# Comparing minibinder variants against a Bacteroidota SGNH esterase

The target was an SGNH hydrolase-type esterase domain-containing protein from Bacteroidota.

Target sequence: MSLKKLACVGDSITFGYEIPEENKWTKLLEEKLKIEVLNFGINGDTTNGMLSRFNKVLEEHPTHILITGGTNDLWYGLKDEEIVANINAMVRHAKHENIECFVGIPIPFLNLNEPNLVDEDYAECVRSFQARLIKFCRLKELPYIDFSKGMKKQHFMNDGLHPNILGQEIMVNSAEKVLKNWF

Starting binder sequence: VRREKTVEFLKKVFKKFVKKFDKVEEERDEYSKEEKKSIRGTAEEVADKLLDRLKDLIEENKDYPEIASQFYRMYGAVRSLKLLFKDVRS

Modelled complex:
Amino acid sequence: MSLKKLACVGDSITFGYEIPEENKWTKLLEEKLKIEVLNFGINGDTTNGMLSRFNKVLEEHPTHILITGGTNDLWYGLKDEEIVANINAMVRHAKHENIECFVGIPIPFLNLNEPNLVDEDYAECVRSFQARLIKFCRLKELPYIDFSKGMKKQHFMNDGLHPNILGQEIMVNSAEKVLKNWF
Amino acid sequence: VRREKTVEFLKKVFKKFVKKFDKVEEERDEYSKEEKKSIRGTAEEVADKLLDRLKDLIEENKDYPEIASQFYRMYGAVRSLKLLFKDVRS
């Protein structure tokens, strides 16, 4: 094992909800890059939740952190500005500790046509947030992984929210493409 | 059918909780320190009860991933709002 250690912080998409461990994109990434990958995904988590536990991630002394979140925040109507502020706070914490920081752009909703809890178009909220987060990353010169690239309807479970095993393969390829240049 | 009715019932409860948070946030400059402390205490008590209920529902429905997934999302949202209520007092 390399001395390199990547901590992935996020929600159910980082956790790999209902995916066998050997098929999770984070496990596949560990195998492809020959690095230790720590999975700090929590099902249902929000960027407030991620920020509140971020010190526990830092206590593992990772060399790199990938932060991917915001989808669940949008479900109950948290504003994009607040979500980005939470992500930026985590980025600033990582930078203060001299940890290389990456942002994950969330996967899209391709099979979901339900409103969020406050009757907004949930898929559109995600699309708008993706664009805002990419703009933020570019302005801050933060490397980012666009997990929406290559995702198609067949890569999702029946709930229209969670990537299936084939979706894990798309996600690991997106992550490897960016991250291989940093290890 | 029963599991879906539970989901819809809790969505209604959670909508009311979110609406109360939005109202407190809109009016926070009008509240005294004692009022803010009392509101936070009540909101935290409601949030803690919802989190306990949702934790149980997640375990009870672990064999129904699409249902459990919705309870996970509700859990995350209630926890997020609990954290934001702490910030209202700051």

Every structure and binding effect described here was predicted by a model, not measured.

## 1. Positions 73 and 84

The first candidate made two replacements in the binder's third helix, R to F at position 73 and L to G at position 84. Predicted binding was far weaker. R73 had rested against target W75 and formed a salt bridge with target E114, while L84 had touched target N48. Phenylalanine removed the charge and glycine can loosen a helix, but with no reliable placement of the binder, neither could be singled out.

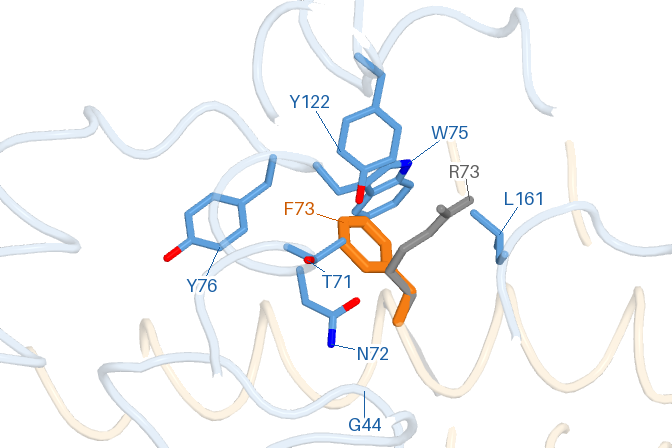
R to F at position 73, overlaid on the earlier pose near target N72, W75 and Y76, with the old side chain gray, the new one orange and target residues blue. Here and below, any dashes link polar atoms that lie close in one sampled model; the text counts only contacts that most of the models share.

## 2. Position 65

P to S at position 65, early in the third helix, came out far behind the starting design in the prediction. The proline had sat against target loop residues Y17 and E18, with a backbone hydrogen bond to Y17. Losing its ring may have unsettled this particular design, although the serine's own contacts were too uncertain to read.

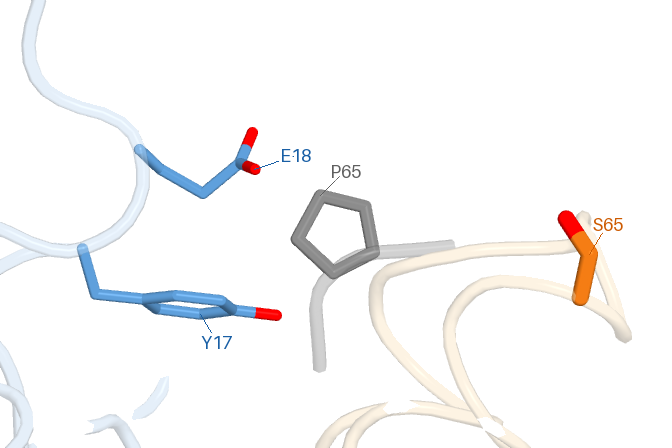
P to S at position 65, overlaid on the earlier pose beside target Y17 and E18.

## 3. Position 69

With S to E at position 69, predicted affinity decreased sharply. This third-helix serine had shared a backbone hydrogen bond with target Y17. The model found no convincing arrangement for the candidate, perhaps because a longer, negative side chain fitted poorly near target D159.

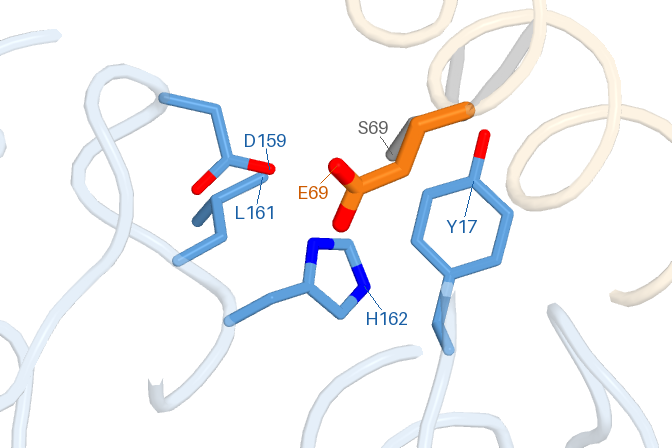
S to E at position 69, overlaid on the earlier pose near target Y17, D159, L161 and H162.

## 4. Position 73

On its own, R to S at position 73 made a much poorer predicted binder, with no dependable docking. Serine is too short to reproduce arginine's contact with target W75 and has no charge to pair with target E114. Either loss could have mattered.

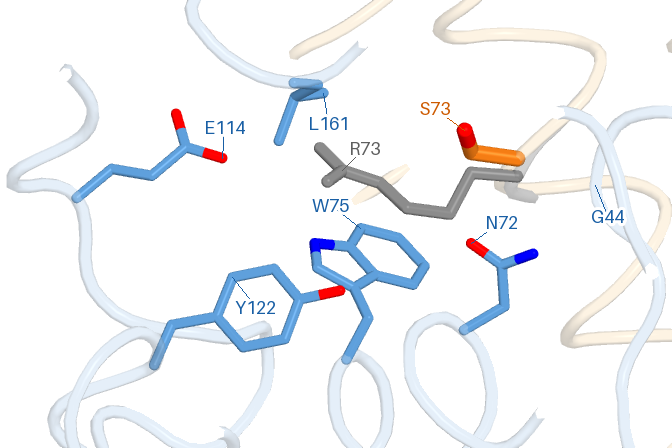
R to S at position 73, overlaid on the earlier pose near target N72, W75 and E114.

## 5. Positions 68 and 76

This candidate combined A to Y at position 68 with G to D at position 76, and fell far behind in the prediction. Both sites lay in the third helix, where A68 had grazed target Y17 and G76 had grazed target G44 and T46. The new complex was uncertain. Tyrosine may have been too bulky, or aspartate may have been repelled by target D45.

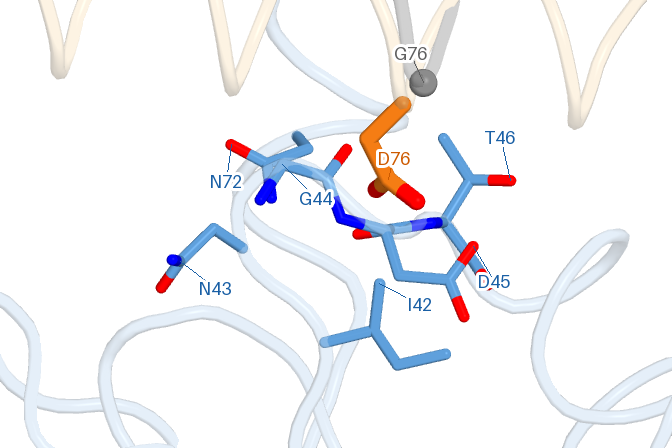
G to D at position 76, overlaid on the earlier pose near target G44, D45 and T46.

## 6. Positions 68 and 80

A to F at position 68 with S to I at position 80 also gave much weaker predicted binding. Binder S80 had nestled against target T46 and Y76 and hydrogen-bonded to target N48 and Y76. Isoleucine's side chain cannot make those bonds. Still, the binder could not be placed reliably, and the large ring at position 68 was another plausible cause.

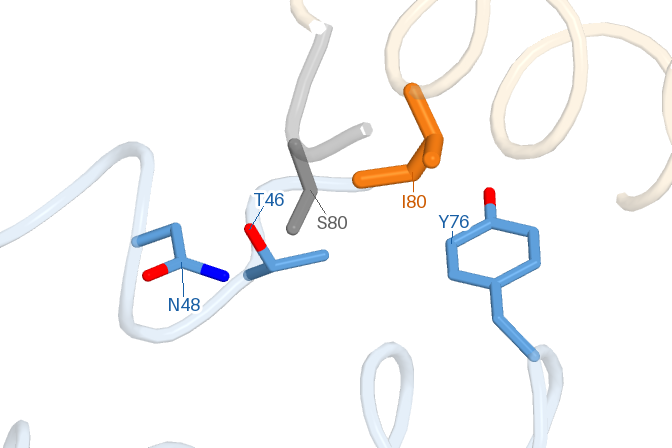
S to I at position 80, with target T46, N48 and Y76.

## 7. Positions 65 and 68

After P to V at position 65 and A to W at position 68, predicted affinity decreased steeply. Both original residues had faced target Y17. Removing the proline while adding a large indole ring may have spoiled that fit, though there was no trustworthy geometry to confirm it.

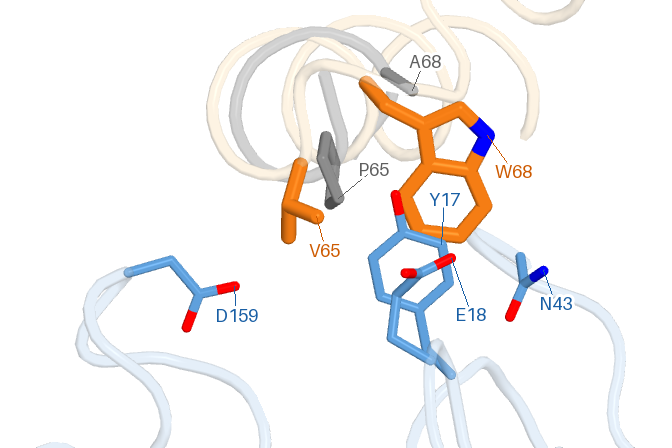
P to V at position 65 and A to W at position 68, overlaid on the earlier pose near target Y17 and E18.

## 8. Positions 73 and 74

Pairing R to W at position 73 with M to V at position 74 produced a far poorer predicted binder, so the starting sequence remained the working design. Both of these long, flexible residues had leaned on target W75. A rigid ring and a short, branched side chain may have matched it less well, but their contacts were unresolved.

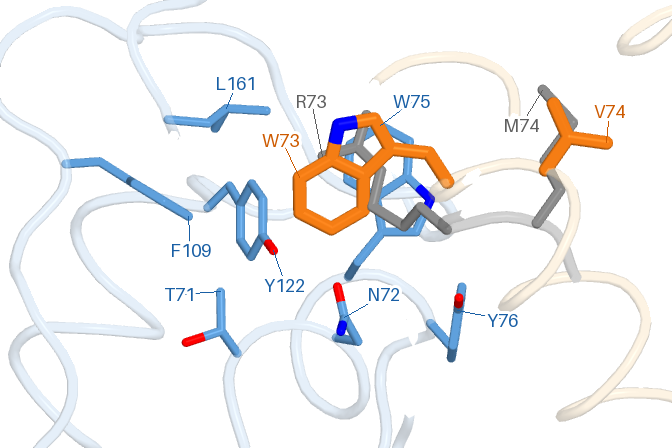
R to W at position 73 and M to V at position 74, with target N72, W75 and Y76.

## 9. Positions 1 and 66

V to S at position 1 together with E to R at position 66 came out ahead in the prediction, and this candidate became the working design. Position 1, in a loop at the binder's tip, had no lasting target contact with either residue. Position 66 touched target D159 before and after. Arginine might suit that acidic neighbor better, although no salt bridge appeared.

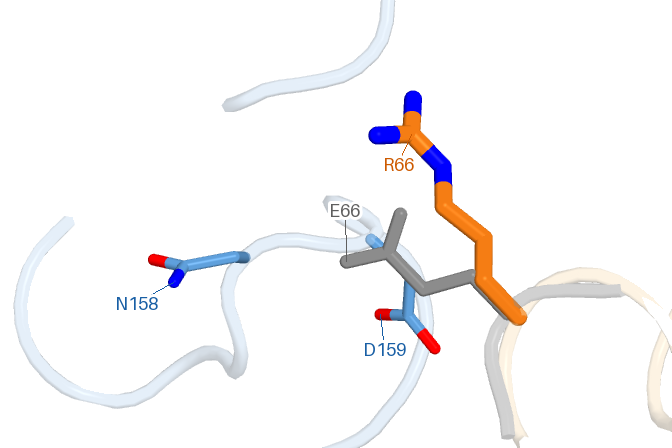
E to R at position 66, with target N158 and D159.

## 10. Position 66

The reverse replacement, R to E at position 66, left predicted binding about the same. Either side chain lay against target D159, which argued against charge as the explanation for the previous gain. The contacts did not account for that improvement. The working design kept both S1 and R66.

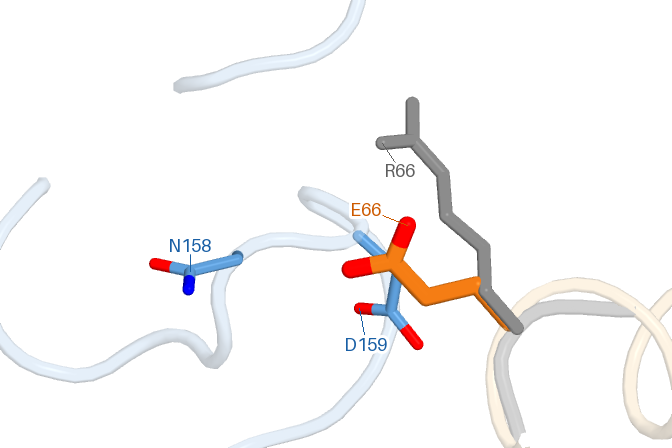
R to E at position 66, with target N158 and D159.

## 11. Position 68

With A to I at position 68, predicted binding was weaker. Isoleucine only brushed target Y17, just as alanine had, so its extra bulk bought no new packing. Together with the earlier candidates carrying aromatic rings here, this suggested a preference for a small residue. Alanine stayed.

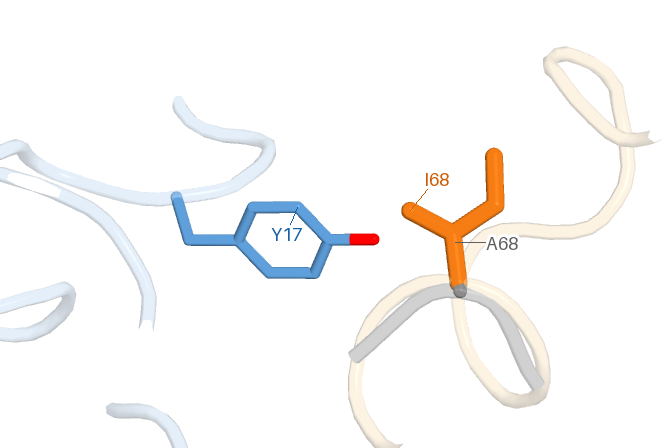
A to I at position 68, beside target Y17.

## 12. Positions 76 and 84

G to N at position 76 plus L to K at position 84 finished roughly level in the prediction and was not carried forward. Where glycine had scarcely reached the target, asparagine touched its G44 and D45 and hydrogen-bonded to the backbone of its N43. Lysine traded leucine's contact with target N48 for a salt bridge to target E82, and binder A77 lost contact with target W75. Gains and losses may have cancelled.

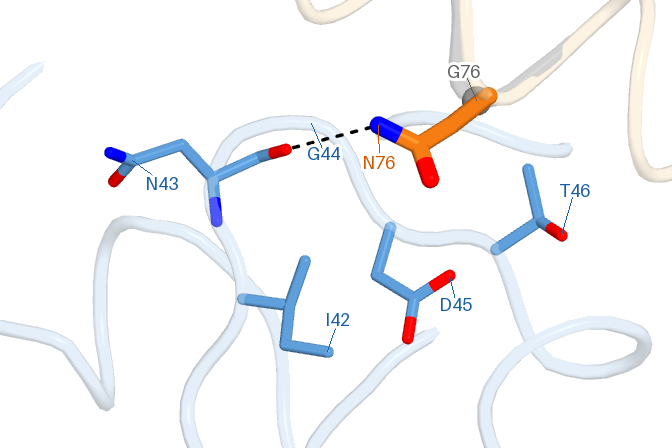
G to N at position 76, with target N43, G44, D45 and T46.

## 13. Position 14

F to L at position 14, in the binder's first helix, increased predicted affinity greatly and entered the working design. Both phenylalanine and leucine pressed against target W75 and L117, so the contact partners alone did not explain the jump. Leucine is smaller and more adaptable while still hydrophobic, and it may have settled more comfortably on this nonpolar patch.

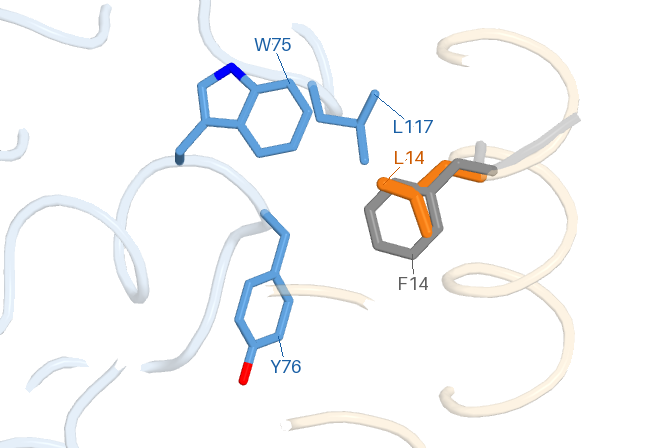
F to L at position 14, with target W75, Y76 and L117.

## 14. Positions 87 and 89

Near the end of the third helix, D to R at position 87 and R to L at position 89 made a better predicted binder. Both were kept. D87 had made no persistent target contact, whereas R87 formed a salt bridge with E82 on a target helix. Position 89 stayed off the interface. The new charge pair was a plausible contributor, though it was not tested alone, and the gain came despite binder E25 now lying near the similarly charged target E82.

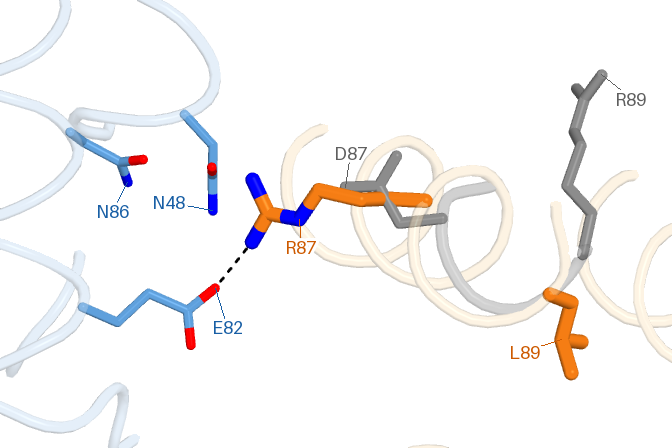
D to R at position 87 and R to L at position 89, with target N48, E82 and N86.

## 15. Position 84

Tried alone, L to K at position 84 made little difference to predicted affinity, and leucine was retained. Lysine left target N48 to touch target L78 and pair with target E82. Binder E25 no longer sat close to that glutamate, but binder V18 and A77 lost their contacts with target Y76 and W75, respectively. Better electrostatics seemed to come at the price of packing.

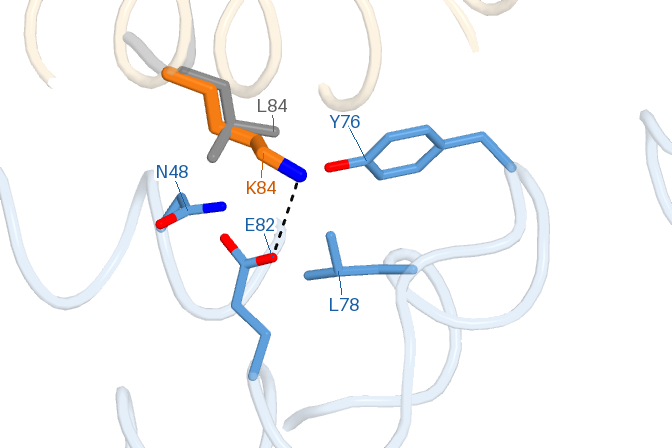
L to K at position 84, with target N48, Y76, L78 and E82.

## 16. Positions 79 and 87

The candidate with R to L at position 79 and R to M at position 87 came out far behind in the prediction. Binder R79 had formed a salt bridge with target D45 and a hydrogen bond with target S52, while R87 had paired with target E82. Neither hydrophobic replacement held a steady contact. This polar stretch of the target appeared to favor positive partners, although the loss could not be divided between the two arginines. Both stayed.

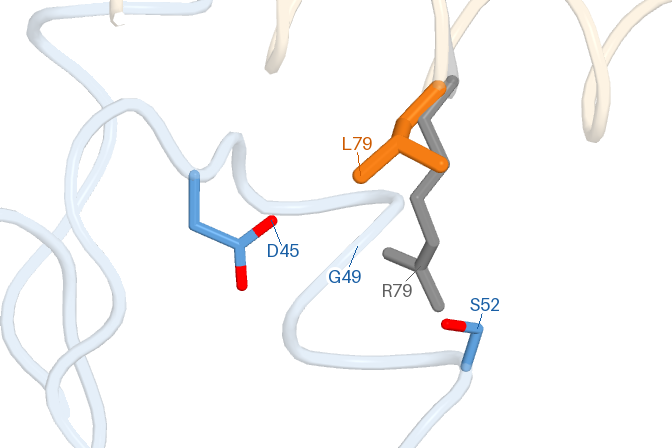
R to L at position 79, with target D45, G49 and S52.

## 17. Position 65

With P to D at position 65, predicted binding was essentially unchanged, and the working design kept its proline. Aspartate preserved the packing against target Y17 and E18 and the backbone hydrogen bond, despite bringing negative charge close to E18. Binder S69 also regained its backbone hydrogen bond with target Y17. Proline was therefore dispensable here. Serine's earlier result might have reflected either its own chemistry or a more fragile starting interface.

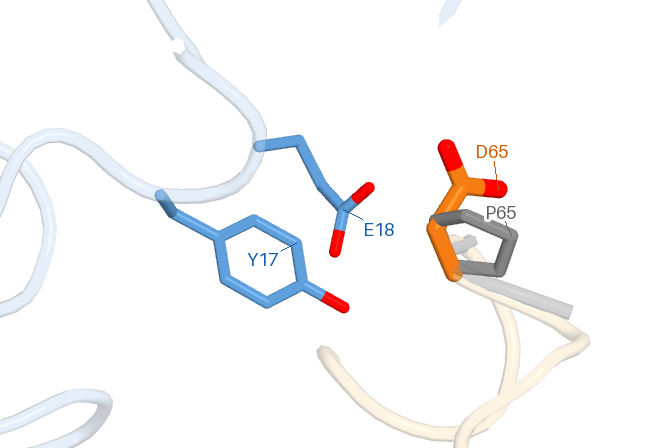
P to D at position 65, with target Y17 and E18.

## 18. Position 80

S to D at position 80 roughly tied with the working design in the prediction and was not adopted. Aspartate kept serine's contacts, adding a hydrogen bond to target T46 and packing against target N48, but its charge sat near target D73, a possible offsetting cost. Elsewhere, binder V18 shifted from target Y76 to V118, binder K11 lost contact with target W75, and binder E25 was no longer near target E82.

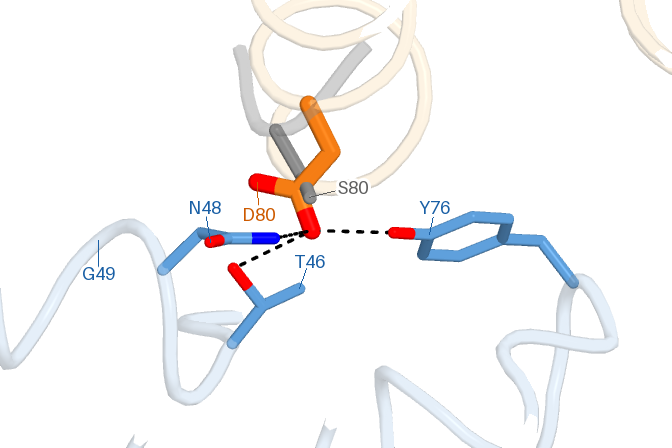
S to D at position 80, with target T46, N48, G49 and Y76.

## What the predictions favor

The best design overall was candidate 14, a far better predicted binder than the start, with a confidently modelled interface. It carried V to S at position 1, F to L at position 14, E to R at position 66, D to R at position 87 and R to L at position 89.

Final binder sequence: SRREKTVEFLKKVLKKFVKKFDKVEEERDEYSKEEKKSIRGTAEEVADKLLDRLKDLIEENKDYPRIASQFYRMYGAVRSLKLLFKRVLS

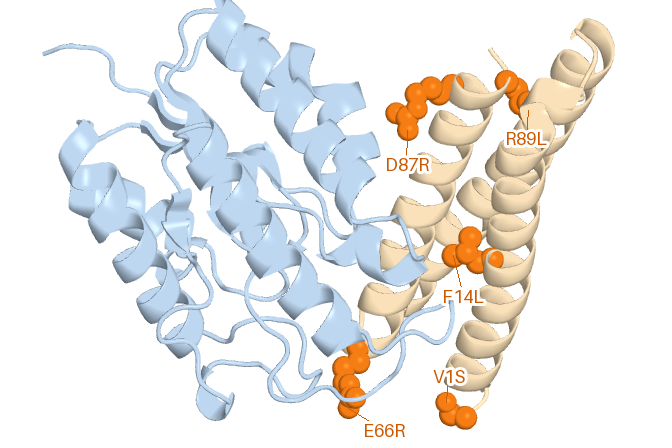
The final complex, with the target pale blue, the binder pale orange and side chains that differ from the start as orange spheres.

The predictions favored close hydrophobic cover over target W75, Y76 and L117. Binder K11, L14, K15 and V18 supplied it from the first helix, with K15 also pairing with target D119, and R73, M74, A77 and L81 supplied it from the third. Leucine at position 14 gave the clearest single gain, and every candidate that gave up R73 fell far behind.

Along the target's polar surface, the favored binder had arginines at positions 79 and 87 facing target D45 and E82, and a compact hydrogen-bonding residue, serine or aspartate, at position 80. Binder L83 and L84 lay against target N48. Around target Y17, binder P65, S69 and Y72 did the packing, with a small alanine preferred at position 68.

The predictions argued against bulk at binder position 68, glutamate at 69, serine at 65 or 73 in the starting design, and making both 79 and 87 hydrophobic. They were largely indifferent to arginine versus glutamate at position 66, and the extra polar contacts made at positions 76, 80 and 84 brought no net gain in predicted binding.